The target was the biotin carboxyl carrier protein of acetyl-CoA carboxylase: MDLKQSPAPQVYTTQAAPAPVAQAPAQGQAQAAPAAAEPAPKADNLVTIKSPMIGTFYRRASPDKPILAEVGSEIAPGKVVCIIEAMKLFNEIESEIKGTIVKVLVEDASPVEYDQPLFLVEPA

The starting design was a 68-residue minibinder: SSSSFSDDGLNDADLEREARRLFREFRRRLPGDMEEEIERQRRQFRRIRNRRKKRQFLRFLRKMLARL

The two are predicted to dock like this:
């Protein structure tokens, strides 16, 4: 006749779990996440960095080296932003403009044509 | 031909002659299995309409050739 003790809802034990965990991380985390990058560019003043020749686009100088330029990178004239391999020569492509990269338009290791847009840039 | 100004001495025909010389040098210096890629670059150069961009393309080719 002890079936009355079994019906005790184990749901009460789950209440104890949320109290110690949920309060520590507070609301601030949810609000901070989206503001890091506002790449919702409404402006039509964006410019592009284009390929100076036919070749293969690389985002890094070699597999062991860091990406040369990413979304959010600040660039200036003379900064190397990518590599174009042509005729077995790796060519460092420098920016001619000052600004911030908004988007990378070509995938790593992809063929590119002359004057093909590589980066969208918000000029400074 | 008469470029209208001092540093603009190369017209389109001159740029094409310079390009042919550069591509001949690439063919001489690079292995023969590079011929298709060299020809692709040559064809692209001929498709460029803007003279300033043609000069930029040749400058890039010269820079590359100097590294061979």
């Amino acid at each position: 006749m002890d079936l009355k003790q079994s019906p005790a809802p184990q749901v009460y034990t789950t209440q104890a779990a949320p109290a110690p965990v949920a309060q520590a991380p507070a609301q601030g985390q949810a609000q901070a996440a989206p503001a890091a990058a506002e790449p919702a560019p409404k402006a039509d003043n964006l410019v592009t960095i284009k390929s100076p020749m036919i070749g293969t686009f690389y985002r890094r100088a070699s597999p062991d080296k860091p990406i040369l330029a990413e979304v959010g990178s600040e660039i200036a004239p003379g900064k190397v932003v990518c590599i174009i391999e042509a005729m077995k020569l790796f060519n460092e492509i420098e920016s001619e403009i000052k600004g911030t990269i908004v988007k990378v338009l070509v995938e790593d290791a992809s063929p590119v044509e002359y004057d093909q847009p590589l980066f969208l840039v918000e000029p400074a | 031909s008469s470029s209208s100004f001092s540093d603009d001495g190369l017209n389109d025909a001159d740029l094409e002659r310079e390009a042919r010389r550069l591509f001949r040098e690439f063919r001489r210096r690079l292995p023969g299995d590079m011929e298709e890629e060299i020809e692709r670059q040559r064809r692209q150069f001929r498709r460029i309409r803007n003279r300033r961009k043609k000069r930029q393309f040749l400058r890039f080719l010269r820079k590359m050739l100097a590294r061979l």

The site centred on target Met53, Ile54 and Met87, with Leu89 to Ile93 on one flank and Tyr114 and Asp115 on another. The binder met this largely hydrophobic surface mainly through helices 2 and 3. Nothing was tested experimentally, and all structures and effects on binding were computed.

The first variant, Gln44 to Tyr with Leu61 to Phe, was predicted to impair binding severely relative to the starting baseline. In helix 2, Gln44 had touched target Ile54 and Tyr114, whereas the tyrosine kept only Tyr114. In helix 3, Phe61 pressed on target Met87, which leucine had only grazed, and binder Gln41 lost its contact there. The added bulk may have displaced existing packing.

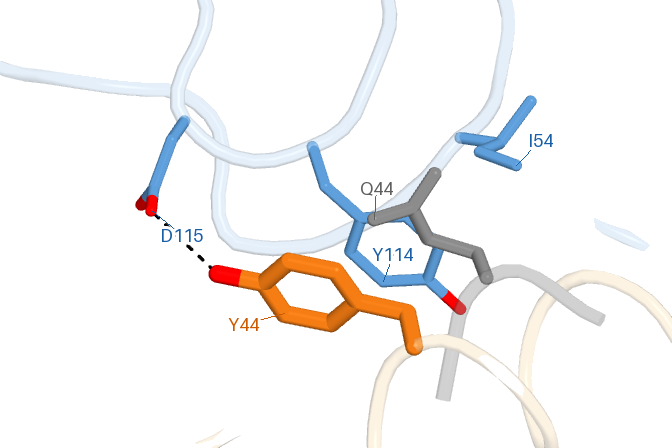
Gln44 to Tyr, with the old side chain in gray, the new in orange, and target Ile54, Tyr114 and Asp115 in blue. Each close-up shows one of several predicted models, with close polar atoms joined by dashes; the text counts only contacts that most of the models share.

Met34 to Leu with Asn50 to Ser was predicted to improve binding, and both mutations entered the baseline. Leu34 in helix 2 preserved the contacts with target Met87 and Lys88, while loop position 50 made no lasting contact before or after. Binder Leu61 now rested on target Met53. Subtle repacking was a plausible cause, but neither mutation could be credited alone.

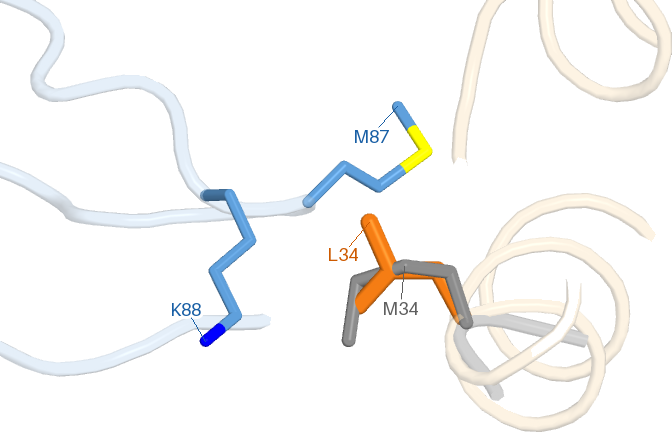
Met34 to Leu beside target Met87 and Lys88.

Changing Arg40 to Met and Met64 to Ser greatly impaired predicted binding. Position 40 in helix 2 lay against target Ile54 either way. Met64 in helix 3 had spanned target Met53, Ala86, Met87, Leu89 and Asn91, but serine offered only a hydrogen bond to Asn91, probably leaving a hydrophobic hollow unfilled.

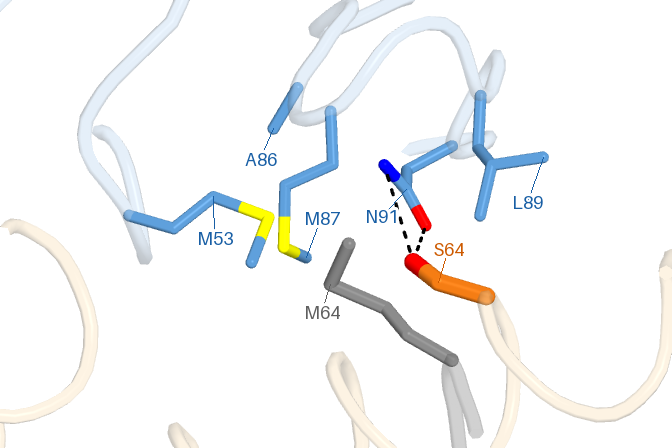
Met64 to Ser among target Met53, Ala86, Met87, Leu89 and Asn91.

A large impairment was also predicted for Glu37 to Trp with Phe57 to Ile. Glu37 in helix 2 had lain against target Met87 and hydrogen-bonded to its backbone, while Phe57 in helix 3 had bridged target Met53 and Tyr114. The variant could not be placed reliably on the target, so its new contacts were unknown.

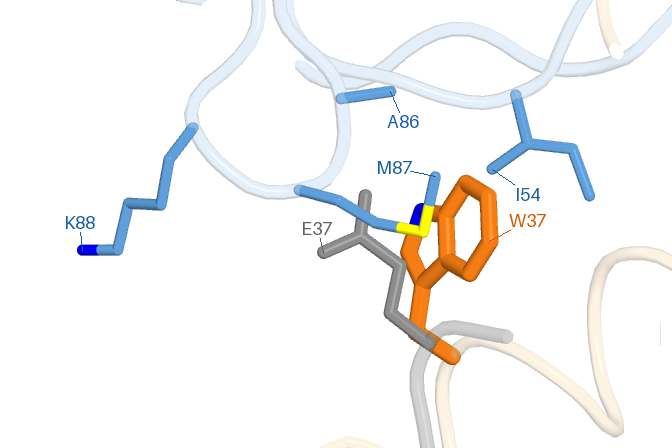
Glu37 to Trp with target Ile54, Ala86, Met87 and Lys88.

Gln44 to Tyr, now paired with Ile48 to Phe, was predicted to impair binding sharply. This time Tyr44 kept target Ile54 and lost Tyr114, which loop residue 48 still touched. Binder Lys53 gained a backbone hydrogen bond to Tyr114, but Gln41 and Leu61 parted from target Met87 and Met53, respectively. In neither variant did tyrosine reproduce the bridge made by Gln44, suggesting a poor fit for the ring.

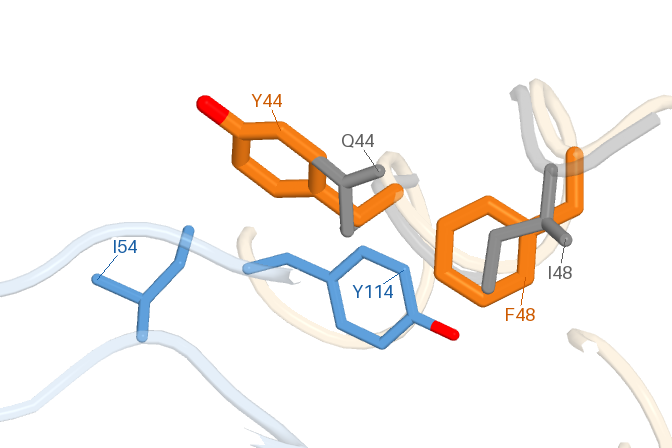
Gln44 to Tyr and Ile48 to Phe near target Ile54 and Tyr114, with the old binder superimposed on the new pose.

With Ile48 to Tyr and Phe57 to Met, predicted binding was heavily impaired. Tyr48 retained target Tyr114 and added packing and a hydrogen bond with Asp115. Met57 also held Tyr114, but both it and binder Leu61 lost target Met53. The new polar contact apparently could not offset the lost hydrophobic packing.

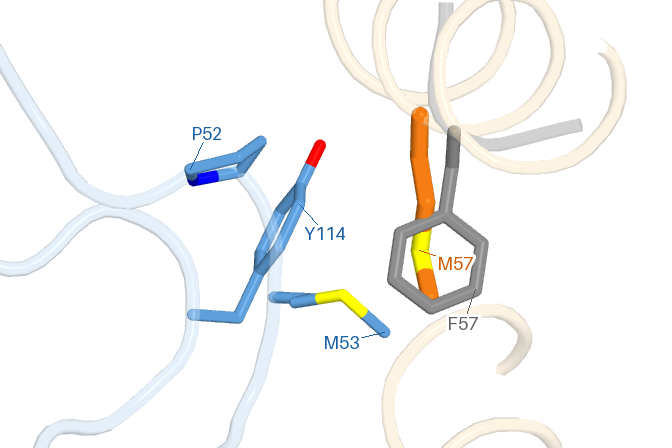
Phe57 to Met beside target Pro52, Met53 and Tyr114.

Mutating Ile48 to Leu and Phe57 to Val was likewise predicted to impair binding greatly. Leu48 only brushed target Tyr114 and Asp115, and Val57 met Pro52 and Tyr114 but not Met53. Binder Leu61 and Met64 lost target Met53 and Ala86, respectively. Valine, like methionine, seemed unable to replace the broad phenyl ring.

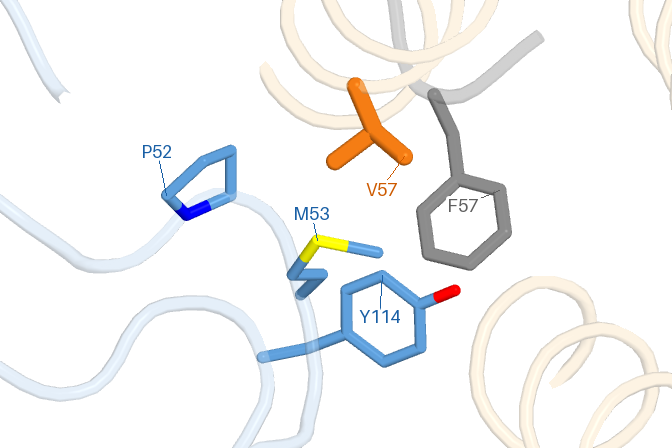
Phe57 to Val beside target Pro52, Met53 and Tyr114.

The variant carrying Leu34 to Gln and Arg40 to Ile was predicted to impair binding. Ile40 maintained the contact with target Ile54, whereas Gln34 kept target Lys88 but gave up Met87. A polar amide may have suited this nonpolar patch less well than leucine or methionine.

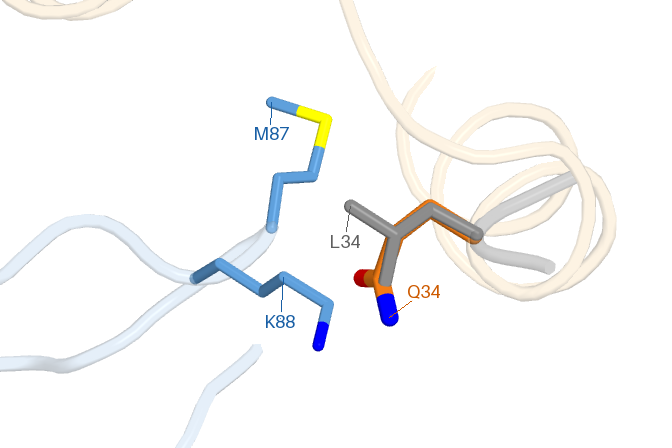
Leu34 to Gln next to target Met87 and Lys88.

Together, Lys53 to Met and Phe60 to Asp, both in helix 3, severely impaired modelled binding. The salt bridge from Lys53 to target Asp115 disappeared, and the methionine scarcely reached Tyr114. Phe60 had covered target Pro52, Met53, Asn91 and Ile93, while aspartate only skimmed the first two. Binder Phe57 and Leu61 also lost target Met53. Removing a charge pair and bringing a carboxylate to a hydrophobic surface could both have been costly.

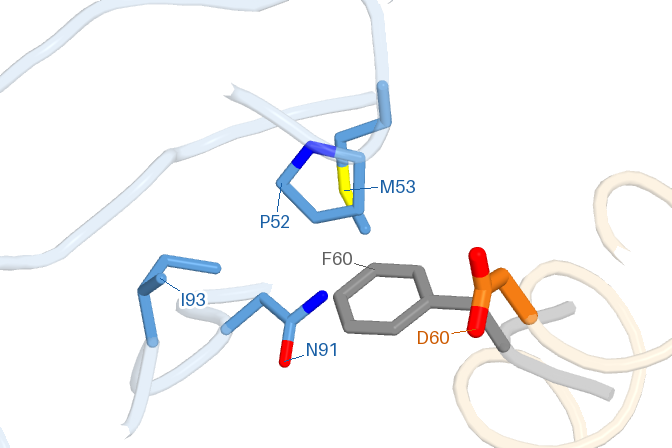
Phe60 to Asp with target Pro52, Met53, Asn91 and Ile93.

Arg40 to Gln with Leu68 to Tyr was expected to impair binding. Position 40 still touched target Ile54, and the C-terminal position 68 still touched Leu89. Apart from binder Leu61 losing target Met53, the contacts offered little explanation.

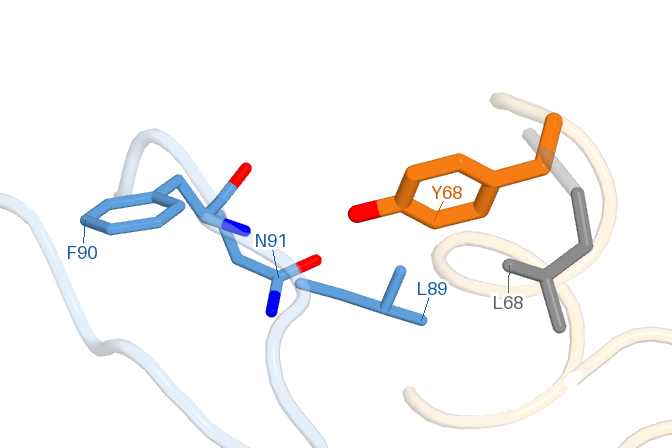
Leu68 to Tyr alongside target Leu89, Phe90 and Asn91.

Gln56 to Ile with Arg67 to Gln, both in helix 3, was predicted to improve binding, and this variant became the baseline. Neither residue at position 56 engaged the target steadily. Gln67 preserved arginine's hydrogen bond to the target Phe90 backbone and added packing against Leu89, although binder Gln41 lost some packing with target Ile54. The shorter amide may have fitted the strand more closely, but an indirect contribution from Ile56 could not be excluded.

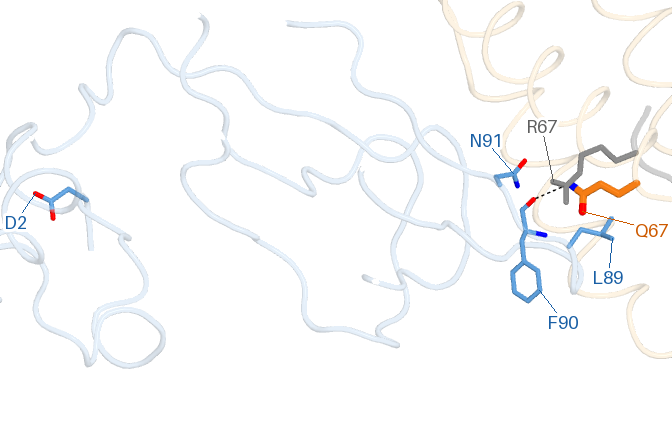
Arg67 to Gln with target Asp2, Leu89, Phe90 and Asn91.

Against this baseline, Arg40 to Gln with Gln41 to Tyr impaired predicted binding. Gln40 stayed on target Ile54. Its helix 2 neighbour Tyr41 kept the hydrogen bond to the Ile54 backbone and extended its packing from Met87 to Met53, Ile54 and Ala86. Binder Phe57, however, lost target Met53, so the ring may have gained its contacts at another residue's expense.

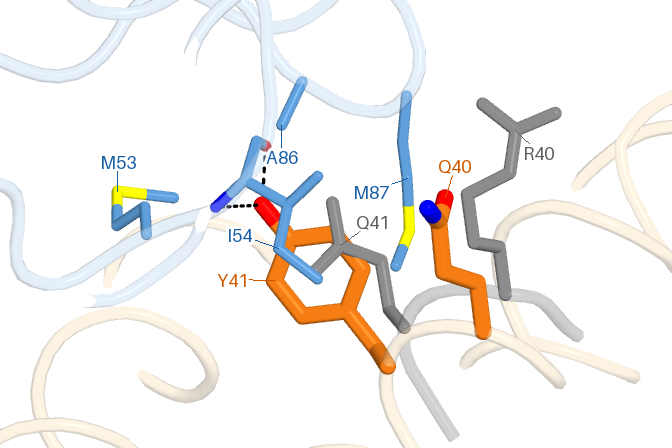
Gln41 to Tyr and Arg40 to Gln near target Met53, Ile54, Ala86 and Met87.

For Lys53 to Ser with Phe57 to Asn, the prediction was a large impairment of binding. Ser53 traded the salt bridge with target Asp115 for a hydrogen bond to Tyr114. Asn57 traded packing on target Met53 and Tyr114 for a hydrogen bond to the Pro52 backbone. Such bonds compete with water and probably repaid little of what was lost.

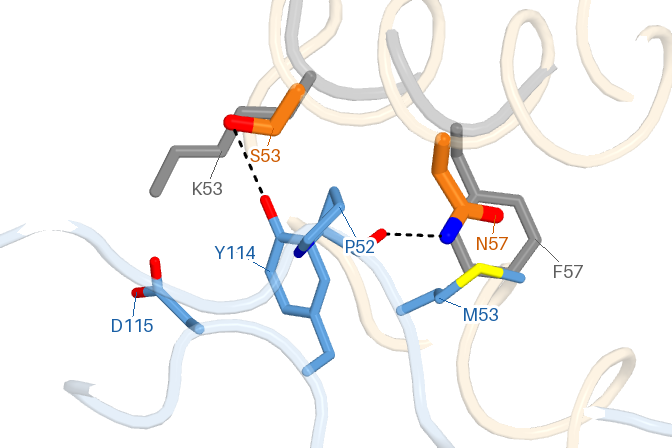
Phe57 to Asn and Lys53 to Ser with target Pro52, Met53, Tyr114 and Asp115.

Introducing Phe26 to Pro and Gln67 to Met was predicted to impair binding strongly. Position 26 in helix 1 lost target Met87, and Met67 kept target Leu89 without the hydrogen bond to Phe90. Elsewhere, binder Leu30 left target Met87 as Leu34 and Leu65 moved onto it, and Arg40 left target Ile54. Proline may have distorted its helix, although the two effects were not separated.

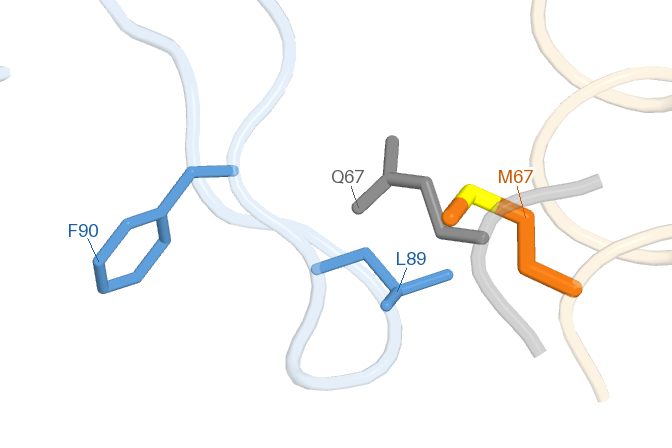
Gln67 to Met beside target Leu89 and Phe90.

Glu37 to Tyr combined with Leu68 to Trp greatly impaired computed binding. The original residues had engaged target Met87 and Leu89, respectively, but no dependable arrangement of the new complex emerged. This echoed the Trp37 variant and hinted that a large ring fitted poorly at position 37.

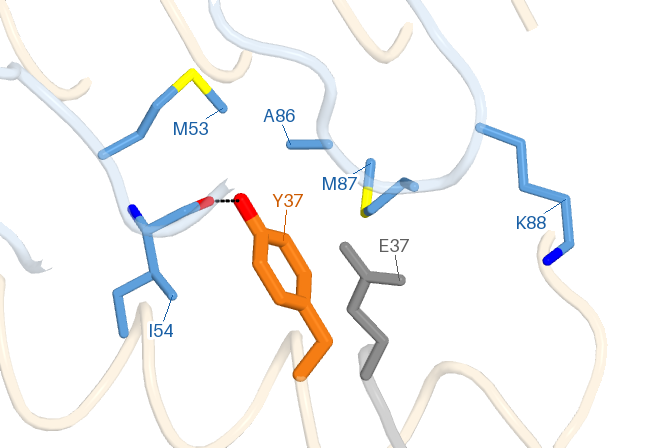
Glu37 to Tyr with target Met53, Ile54, Ala86, Met87 and Lys88.

Glu37 to Ile with Gln67 to Phe was predicted to impair binding severely. Ile37 still touched target Met87 but lacked the hydrogen bond to its backbone, and Phe67 lost both target Leu89 and Phe90. Binder Arg40 also left target Ile54. Nonpolar side chains seemed poor substitutes where the target presented backbone groups.

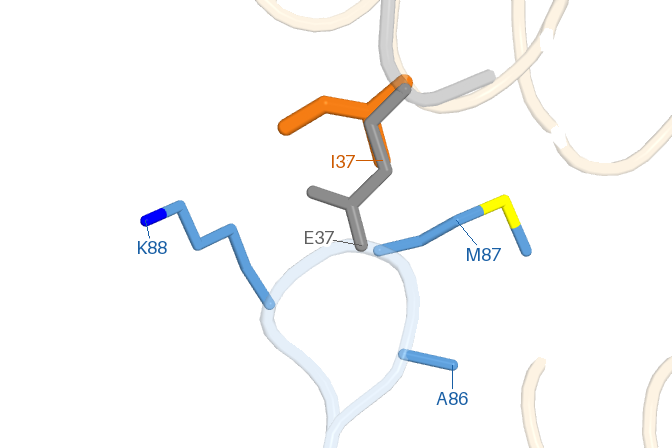
Glu37 to Ile near target Ala86, Met87 and Lys88.

The best design therefore carried Met34 to Leu, Asn50 to Ser, Gln56 to Ile and Arg67 to Gln. Its interface was modelled with confidence, and its predicted binding was greatly improved over the start.

Its sequence was: SSSSFSDDGLNDADLEREARRLFREFRRRLPGDLEEEIERQRRQFRRIRSRRKKRIFLRFLRKMLAQL

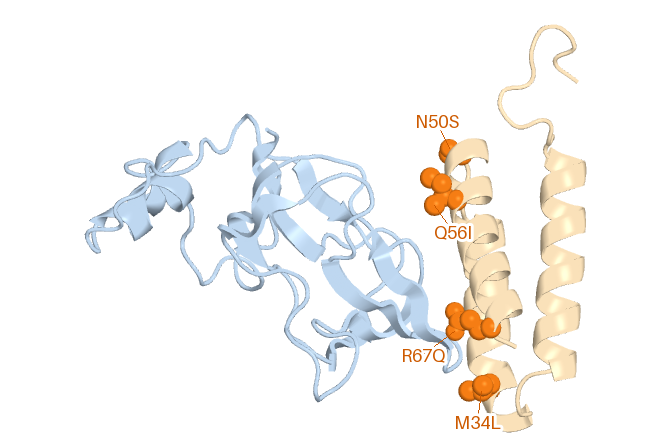
The final complex, with the target in pale blue, the binder in pale orange and the side chains that differ from the start as orange spheres.

Because mutations came in pairs, preferences at single positions remained inferences. The predictions favored a hydrophobic centre, with binder Phe57, Phe60, Leu61 and Met64 covering target Met53, and binder Phe26, Leu30 and Ile38 surrounding target Met87. Aromatic rings appeared to suit positions 57 and 60, a long nonpolar chain position 64, and moderately sized aliphatic residues positions 34, 48 and 68. Around this centre they favored polar anchors: binder Glu37, Gln41 and Gln67 bonded to the target backbone at Met87, Ile54 and Phe90, respectively, and binder Lys53 paired with target Asp115. They disfavored small or polar residues in the centre, nonpolar replacements for the anchors, and new rings at binder positions 37, 41, 44, 48, 61, 67 and 68, even where these added contacts.